The target is superoxide dismutase [Cu-Zn], with the sequence: MAIVAIGVLCGASAAQADLTVPIAQATEHGPGKALGQITISESEYGLVFTPDIKGLKPGLHGFHVHEKPSCDPAEKDGKMTPAGGAGPHLDPDGAGKHGAPWGDGHLGDLPALYVAEDGTATHPVLAPRLNKLSQVEGHALMLHEGGDNYSDHPMKLGGGGGRFACGVVKQP

The starting antibody Fv, numbered sequentially along its heavy (HC) and light (LC) chains, is: VH: QVQLVQSGAEVKKPGASVKVSCKAFGYTFTDNFIHWVRQAPGQGLEWVGWIKPKAGITNYAQKFQGRVTMTRDTSISTAYMELSRLRSDDTAVYYCARLGPSYDDPEGLAYWGQGTMVTVSS VL: DIQMTQSPSSVSASVGDRVTIACRASQSISRYLNWYQQRPGKAPQLLIYAASKLQSGVPSRFSGSGSGTDFTLTINSLQPEDFATYYCQQNWDKGRTFGGGTKLEIK

A model of the two together, with the target as the first chain:
């Protein structure tokens, strides 16, 4: 009696587990109050950033991936800067400019996060130029005090200004 | 025009202390860190530390921890580096320096003082 | 501490030559690397920051490249004023470590 042919499993692609990034206030003295977390997941259209954070000023806030895995204060533009240890916006291809998440600016330029009137952010955003969690591992997530007009004009880096919340995306 | 002007050369005996000054011109002194870098004769550059003039907060290279003290006097826009318990291998030129500007890049030390020679000999 | 290794320790070259100087970090420092020129008896001068960005006032014959652990300073068409010692420096961490230097001498 013929034995049933073994089904060929071409090794299942390992599903990448979602990343959970704790978010805290950025202060001149180091990370401050815990504000919650942002979950990062893969989709066929790019990385999805799902916030679950509170204690924020209402409105749109600039949201970016920064180069270094640190939320400590550091010298930036010659000044002690909250979360300055994260460095500049992630820019592995050397775009050298700020732009829309779908545009030709820094790879780390993400859609702004919406903060509701009660100070909570829960609305997800999608970054279409980031496709793998490994592209954000070993970097930092940053929320800025101001918004983001996806341009270096009239103010550099979208007009987000100061860094007020930060979380490290740990390496695997 | 940013300029850093340092105090004159010093000759010291082993075990003494030296205090080098760095006066800043052409910018708001409290806005920027002052870095200190030294260079022994015929040797390379060695970072000593920095001071944040506004709050007086410091960060020292581990090698100098416990022997170096950085201070400032904001009323005269001057930073100081004091090195105690001097040894002959502390003989070096000591520079103060400050970061330059950038759009959104890590910055380098664009502005340097002229250097202060400190000689430690018996 | 992050160690910075420069090579060669010295190089002889003629006016008009192209020279490259290497700098290697003991761990990844991304693009957090600066290059300085020091003429005898003078303070260092910043040439390149962020691995490849030319400091204001520095001639375009100077260029920097690299990321991660391996970096290069290139001087195209050497001029008499370029005979000096060159230092790399990392500013990835708080240590701010310099390389040992490369002396560029006239042949």

Every structure and binding outcome here is computed, and none is measured.

The first trial is HC F33Q, in CDR-H1. The phenylalanine rests against target E75, K79 and M80 and shares a backbone hydrogen bond with G78. In short, predicted binding is far worse. The variant cannot be placed reliably on the target, which suggests that flexible, polar glutamine is no substitute for the ring's broad surface.

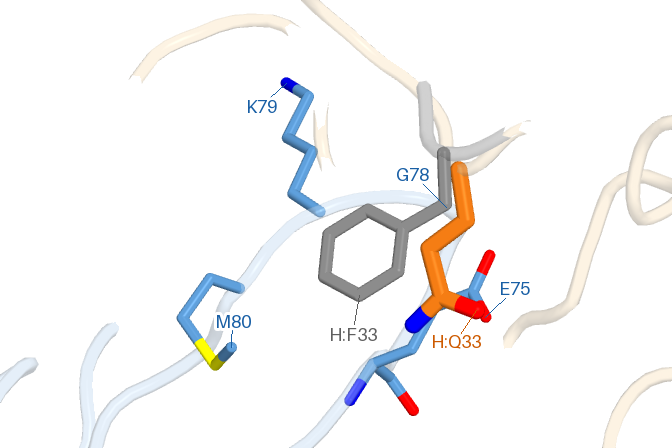
HC F33Q is overlaid on the earlier pose, with the old side chain gray, the new one orange and target E75, G78, K79 and M80 blue. Here and below, any dashes link polar atoms that lie close in one sampled model; the text follows the consensus of the predictions, so the two can differ.

HC E107R reverses the charge of a CDR-H3 glutamate that salt-bridges target K76 and hydrogen-bonds to the backbone of D77, close to that residue's negative charge. The predicted verdict is greatly worsened binding. No dependable pose emerges, perhaps because arginine is bulky and repels K76.

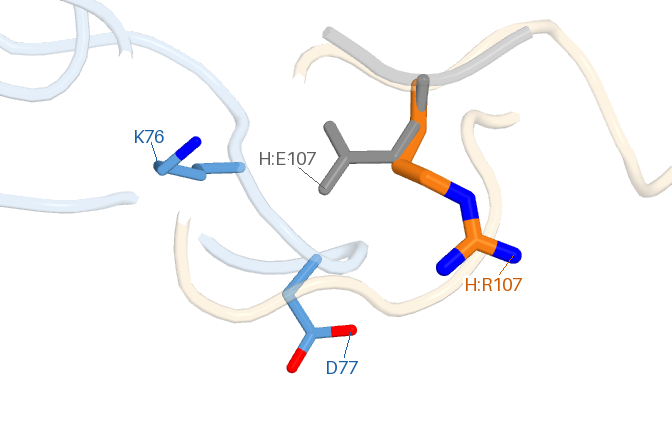
HC E107R is shown with target K76 and D77.

HC F33N replaces the ring lying against target E75, K79 and M80 with a short amide. Modelled affinity stands far below that of the current lead. The new contacts are uncertain, but the two amides together imply that this position needs a large nonpolar face.

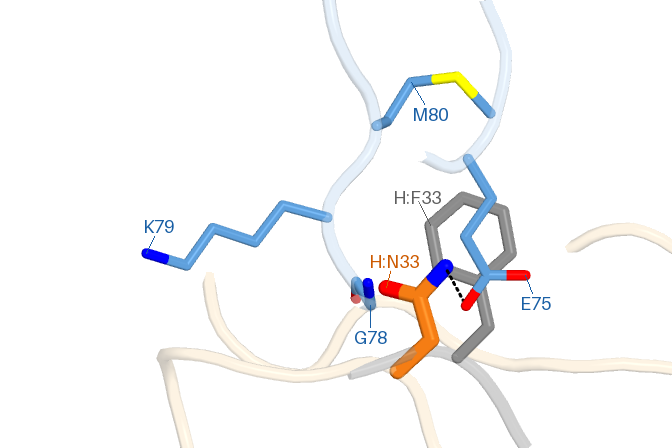
HC F33N is shown with target E75, G78, K79 and M80.

HC N32D places a charge on a CDR-H1 residue that touches target G78. Binding is predicted to be much weaker, and the pose is unresolved. Since the shape hardly changes, repulsion from nearby target D77 is a plausible cause.

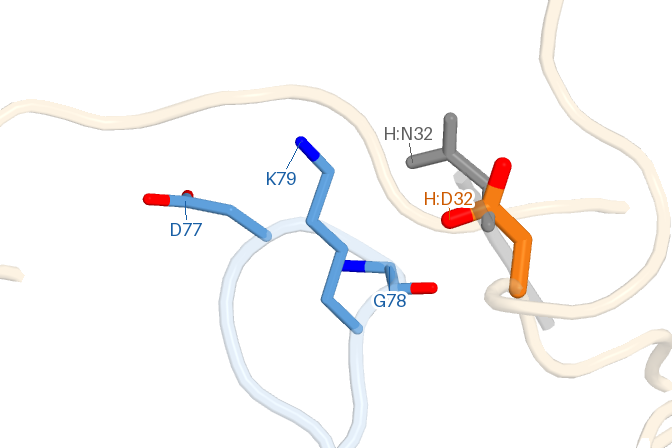
HC N32D appears beside target D77, G78 and K79.

HC H35Q replaces the CDR-H1 histidine that hydrogen-bonds to target E75. Binding is predicted to worsen sharply, with no trustworthy placement. Glutamine can also donate hydrogen bonds, but may lack the geometry that the rigid ring provides.

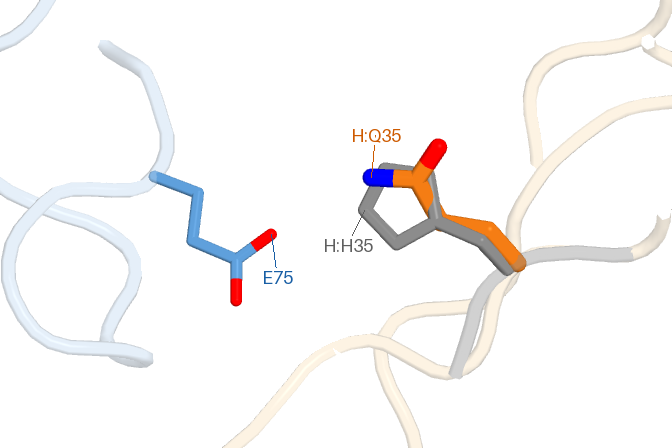
HC H35Q appears beside target E75.

The next trial pairs HC L99H with HC Y103N in CDR-H3. The leucine contacts target E75, while the tyrosine lies against target K97, H106, D152, K156 and L157, with hydrogen bonds to H98, D152 and K156. Expected affinity falls far below that of the current lead, and the complex is poorly defined. Losing the tyrosine's network may be responsible, although neither replacement is tested alone.

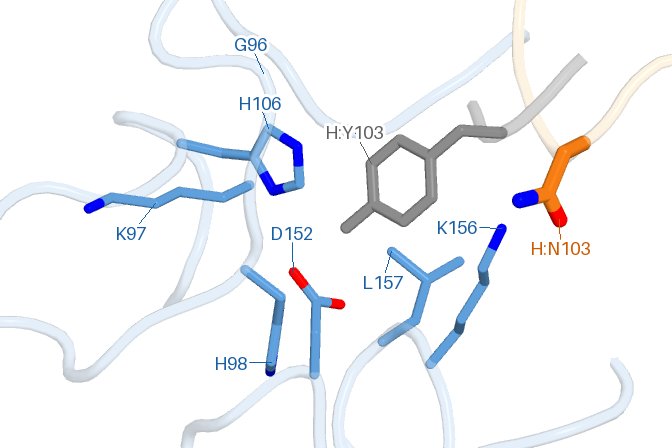
HC Y103N is drawn among target K97, H98, H106, D152, K156 and L157.

HC N32Y and LC R31N together alter the asparagine touching target G78 and a CDR-L1 arginine salt-bridged to target E67. In brief, binding is expected to be worse. Asparagine cannot preserve that charge pair, but without a reliable pose or separate variants, neither replacement can be blamed.

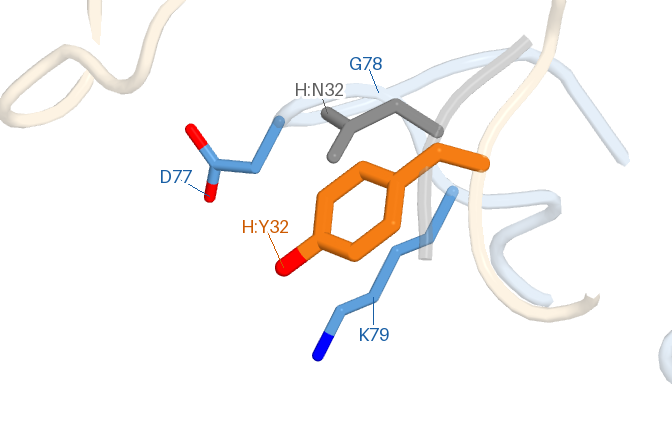
HC N32Y is drawn with target D77, G78 and K79.

HC E107S shortens and neutralizes the glutamate that pairs with target K76 beside D77. The computed verdict is improved binding, and this variant becomes the current lead. Serine only grazes D77, but HC S102 gains hydrogen bonds to it, and HC H35 settles against target E75. HC D31 loses contact with target K79, and LC R31 its salt bridge to E67. Given the arginine result, the benefit probably lies in relieving repulsion from D77 without adding bulk or positive charge.

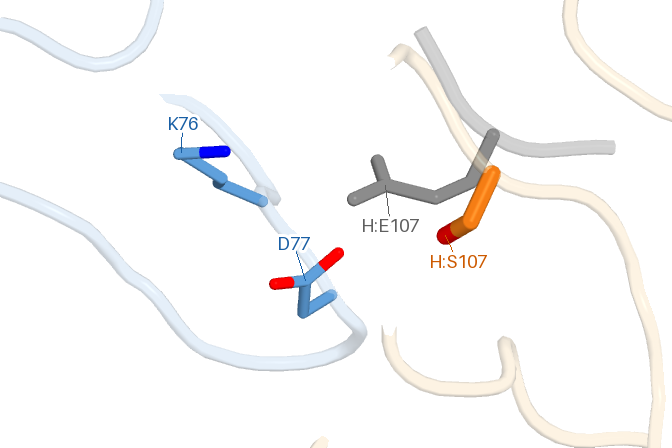
HC E107S is shown with target K76 and D77.

HC D104F and LC R31W introduce two aromatic rings. In the current lead, the CDR-H3 aspartate salt-bridges target K76, touches P88 and L157, and hydrogen-bonds to the H89 backbone, while the arginine merely brushes P88. Predicted affinity lies far below that of the current lead, with no credible pose. Phenylalanine cannot make the aspartate's polar interactions, though the tryptophan may also contribute.

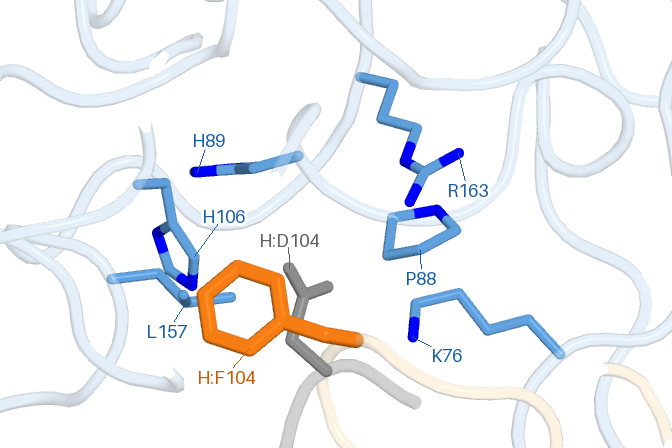
HC D104F is overlaid on the earlier pose near target K76, P88, H89 and L157.

LC R31Y changes only the arginine at the edge of target P88. Put simply, predicted binding is much worse, and the variant's placement is uncertain. So faint a contact does not explain the loss.

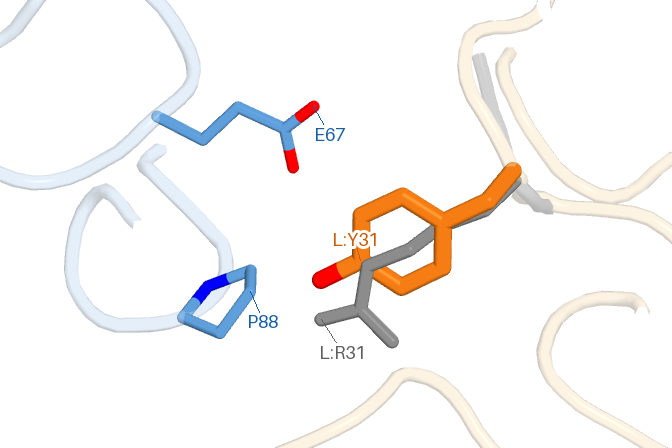
LC R31Y appears with target E67 and P88.

LC S30F replaces a CDR-L1 serine that hydrogen-bonds to target E67. Modelled binding worsens greatly, leaving no firm pose. The likely cost is exchanging a small hydrogen-bond donor for a large nonpolar ring beside a carboxylate.

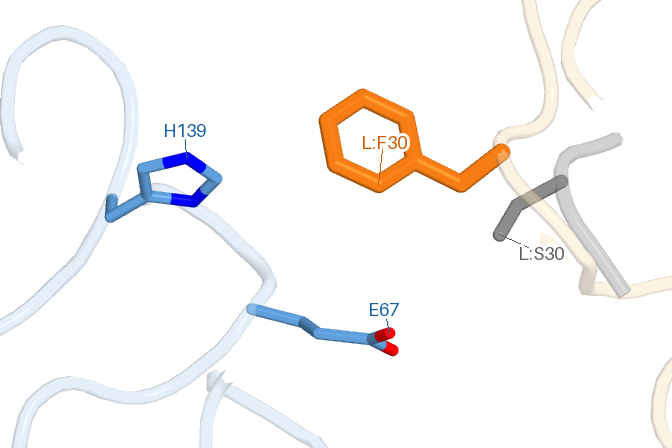
LC S30F appears with target E67 and H139.

HC N32Y is next combined with LC W92Y. The asparagine touches target G78, and the CDR-L3 tryptophan lies against target K68, bonding to it through its backbone. Computed affinity stands above that of the current lead, so both replacements are carried forward. HC Y32 reaches target K79 as well as G78, LC Y92 preserves the K68 contacts, and LC R31 regains its salt bridge to E67. The wider packing may explain the gain, in which case the earlier loss with HC N32Y could reflect LC R31N or the different background.

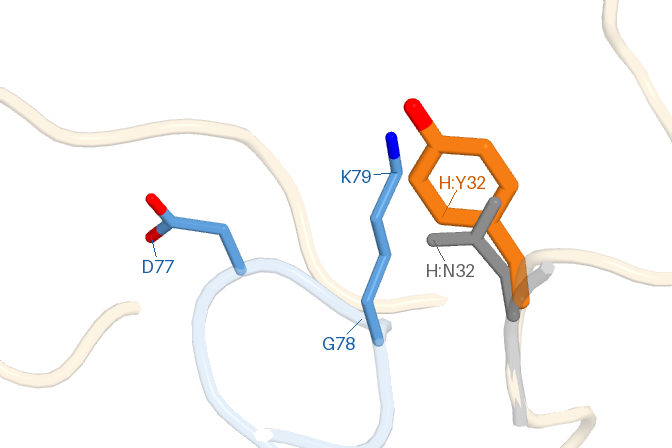
HC N32Y is shown beside target D77, G78 and K79.

HC K52Y replaces a CDR-H2 lysine that, in the current lead, rests on target M80. The short answer is better predicted binding, and the replacement is kept. Tyrosine retains the M80 contact and hydrogen-bonds to target E28. A ring tipped with a hydroxyl seems to suit this methionine and acid, even though HC D104 loses its bonds to target K76 and LC R31 its salt bridge to E67.

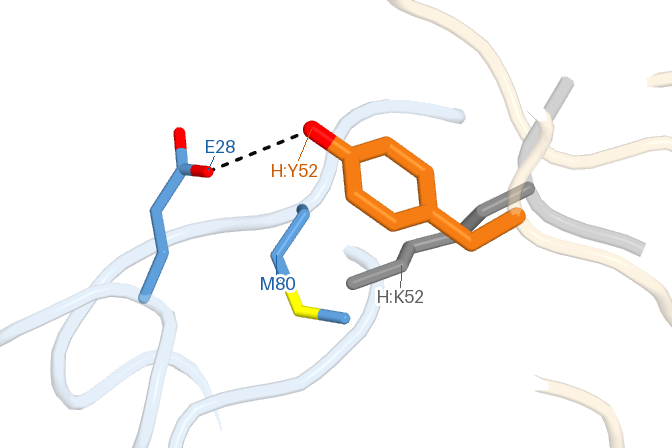
HC K52Y is drawn with target E28 and M80.

LC Y92W restores tryptophan where tyrosine contacts target K68. The predicted verdict is steady binding, so the current lead retains tyrosine. Packing and the backbone hydrogen bond both persist. Either ring apparently serves, which points indirectly to HC N32Y as the source of the earlier paired gain.

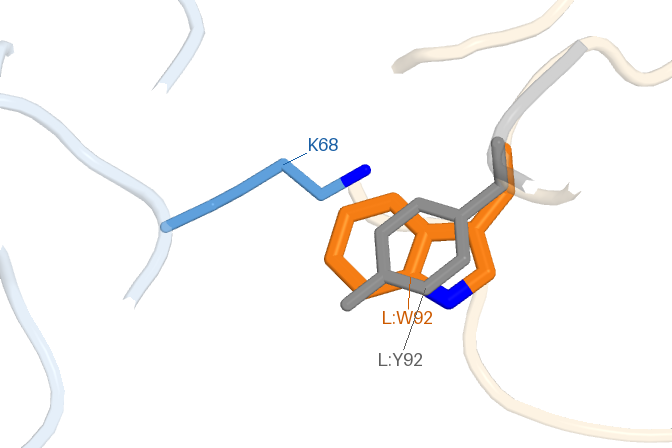
LC Y92W is drawn with target K68.

HC H35R replaces the histidine that now both touches and hydrogen-bonds to target E75. Expected affinity stands far below that of the current lead. Arginine does form a salt bridge with E75, and HC S107 gains a hydrogen bond to target D77, but the packing against E75 disappears. As with glutamine, the histidine's fit may be what is missing.

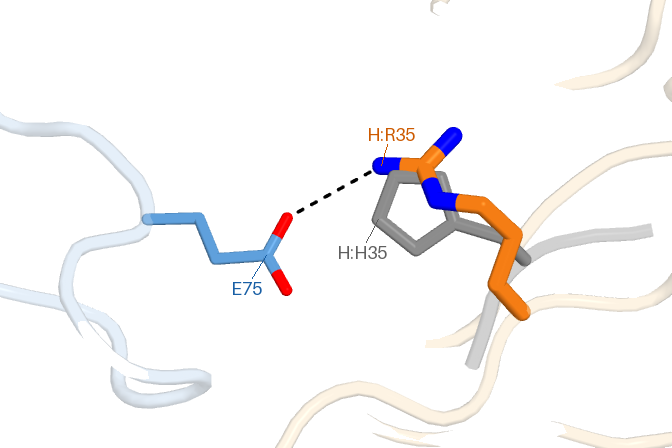
HC H35R is shown with target E75.

The best design of the series carries HC N32Y, K52Y and E107S with LC W92Y. It has a confidently modelled interface and is predicted to bind far better than the starting design. Its sequence is: VH: QVQLVQSGAEVKKPGASVKVSCKAFGYTFTDYFIHWVRQAPGQGLEWVGWIYPKAGITNYAQKFQGRVTMTRDTSISTAYMELSRLRSDDTAVYYCARLGPSYDDPSGLAYWGQGTMVTVSS VL: DIQMTQSPSSVSASVGDRVTIACRASQSISRYLNWYQQRPGKAPQLLIYAASKLQSGVPSRFSGSGSGTDFTLTINSLQPEDFATYYCQQNYDKGRTFGGGTKLEIK

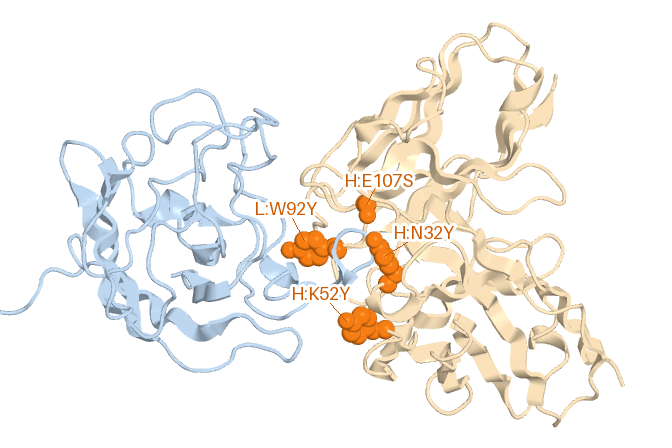
The whole final complex shows the target in pale blue, the binder in pale orange and the side chains that differ from the start as orange spheres.

The predictions favor aromatic packing along the target's E75 to M80 stretch, supplied by HC Y32, F33 and Y52, with histidine at HC 35 facing E75 and a small neutral residue at HC 107 beside D77. In CDR-H3, HC L99 and S102 also engage this stretch, while the ring of HC Y103 and the carboxylate of HC D104 hold the target loops around H89, H98 and D152 to L157, though their individual contributions are untested. On the light chain, the favored design offers hydroxyls from LC S30 and Y32 to target E67, tyrosine or tryptophan at LC 92 to target K68, and the charge of LC R96 to target E75, and it keeps arginine at LC 31. The predictions disfavor amides at HC 33, aspartate at HC 32, glutamine or arginine at HC 35, arginine at HC 107, and aromatic rings at LC 30 or 31.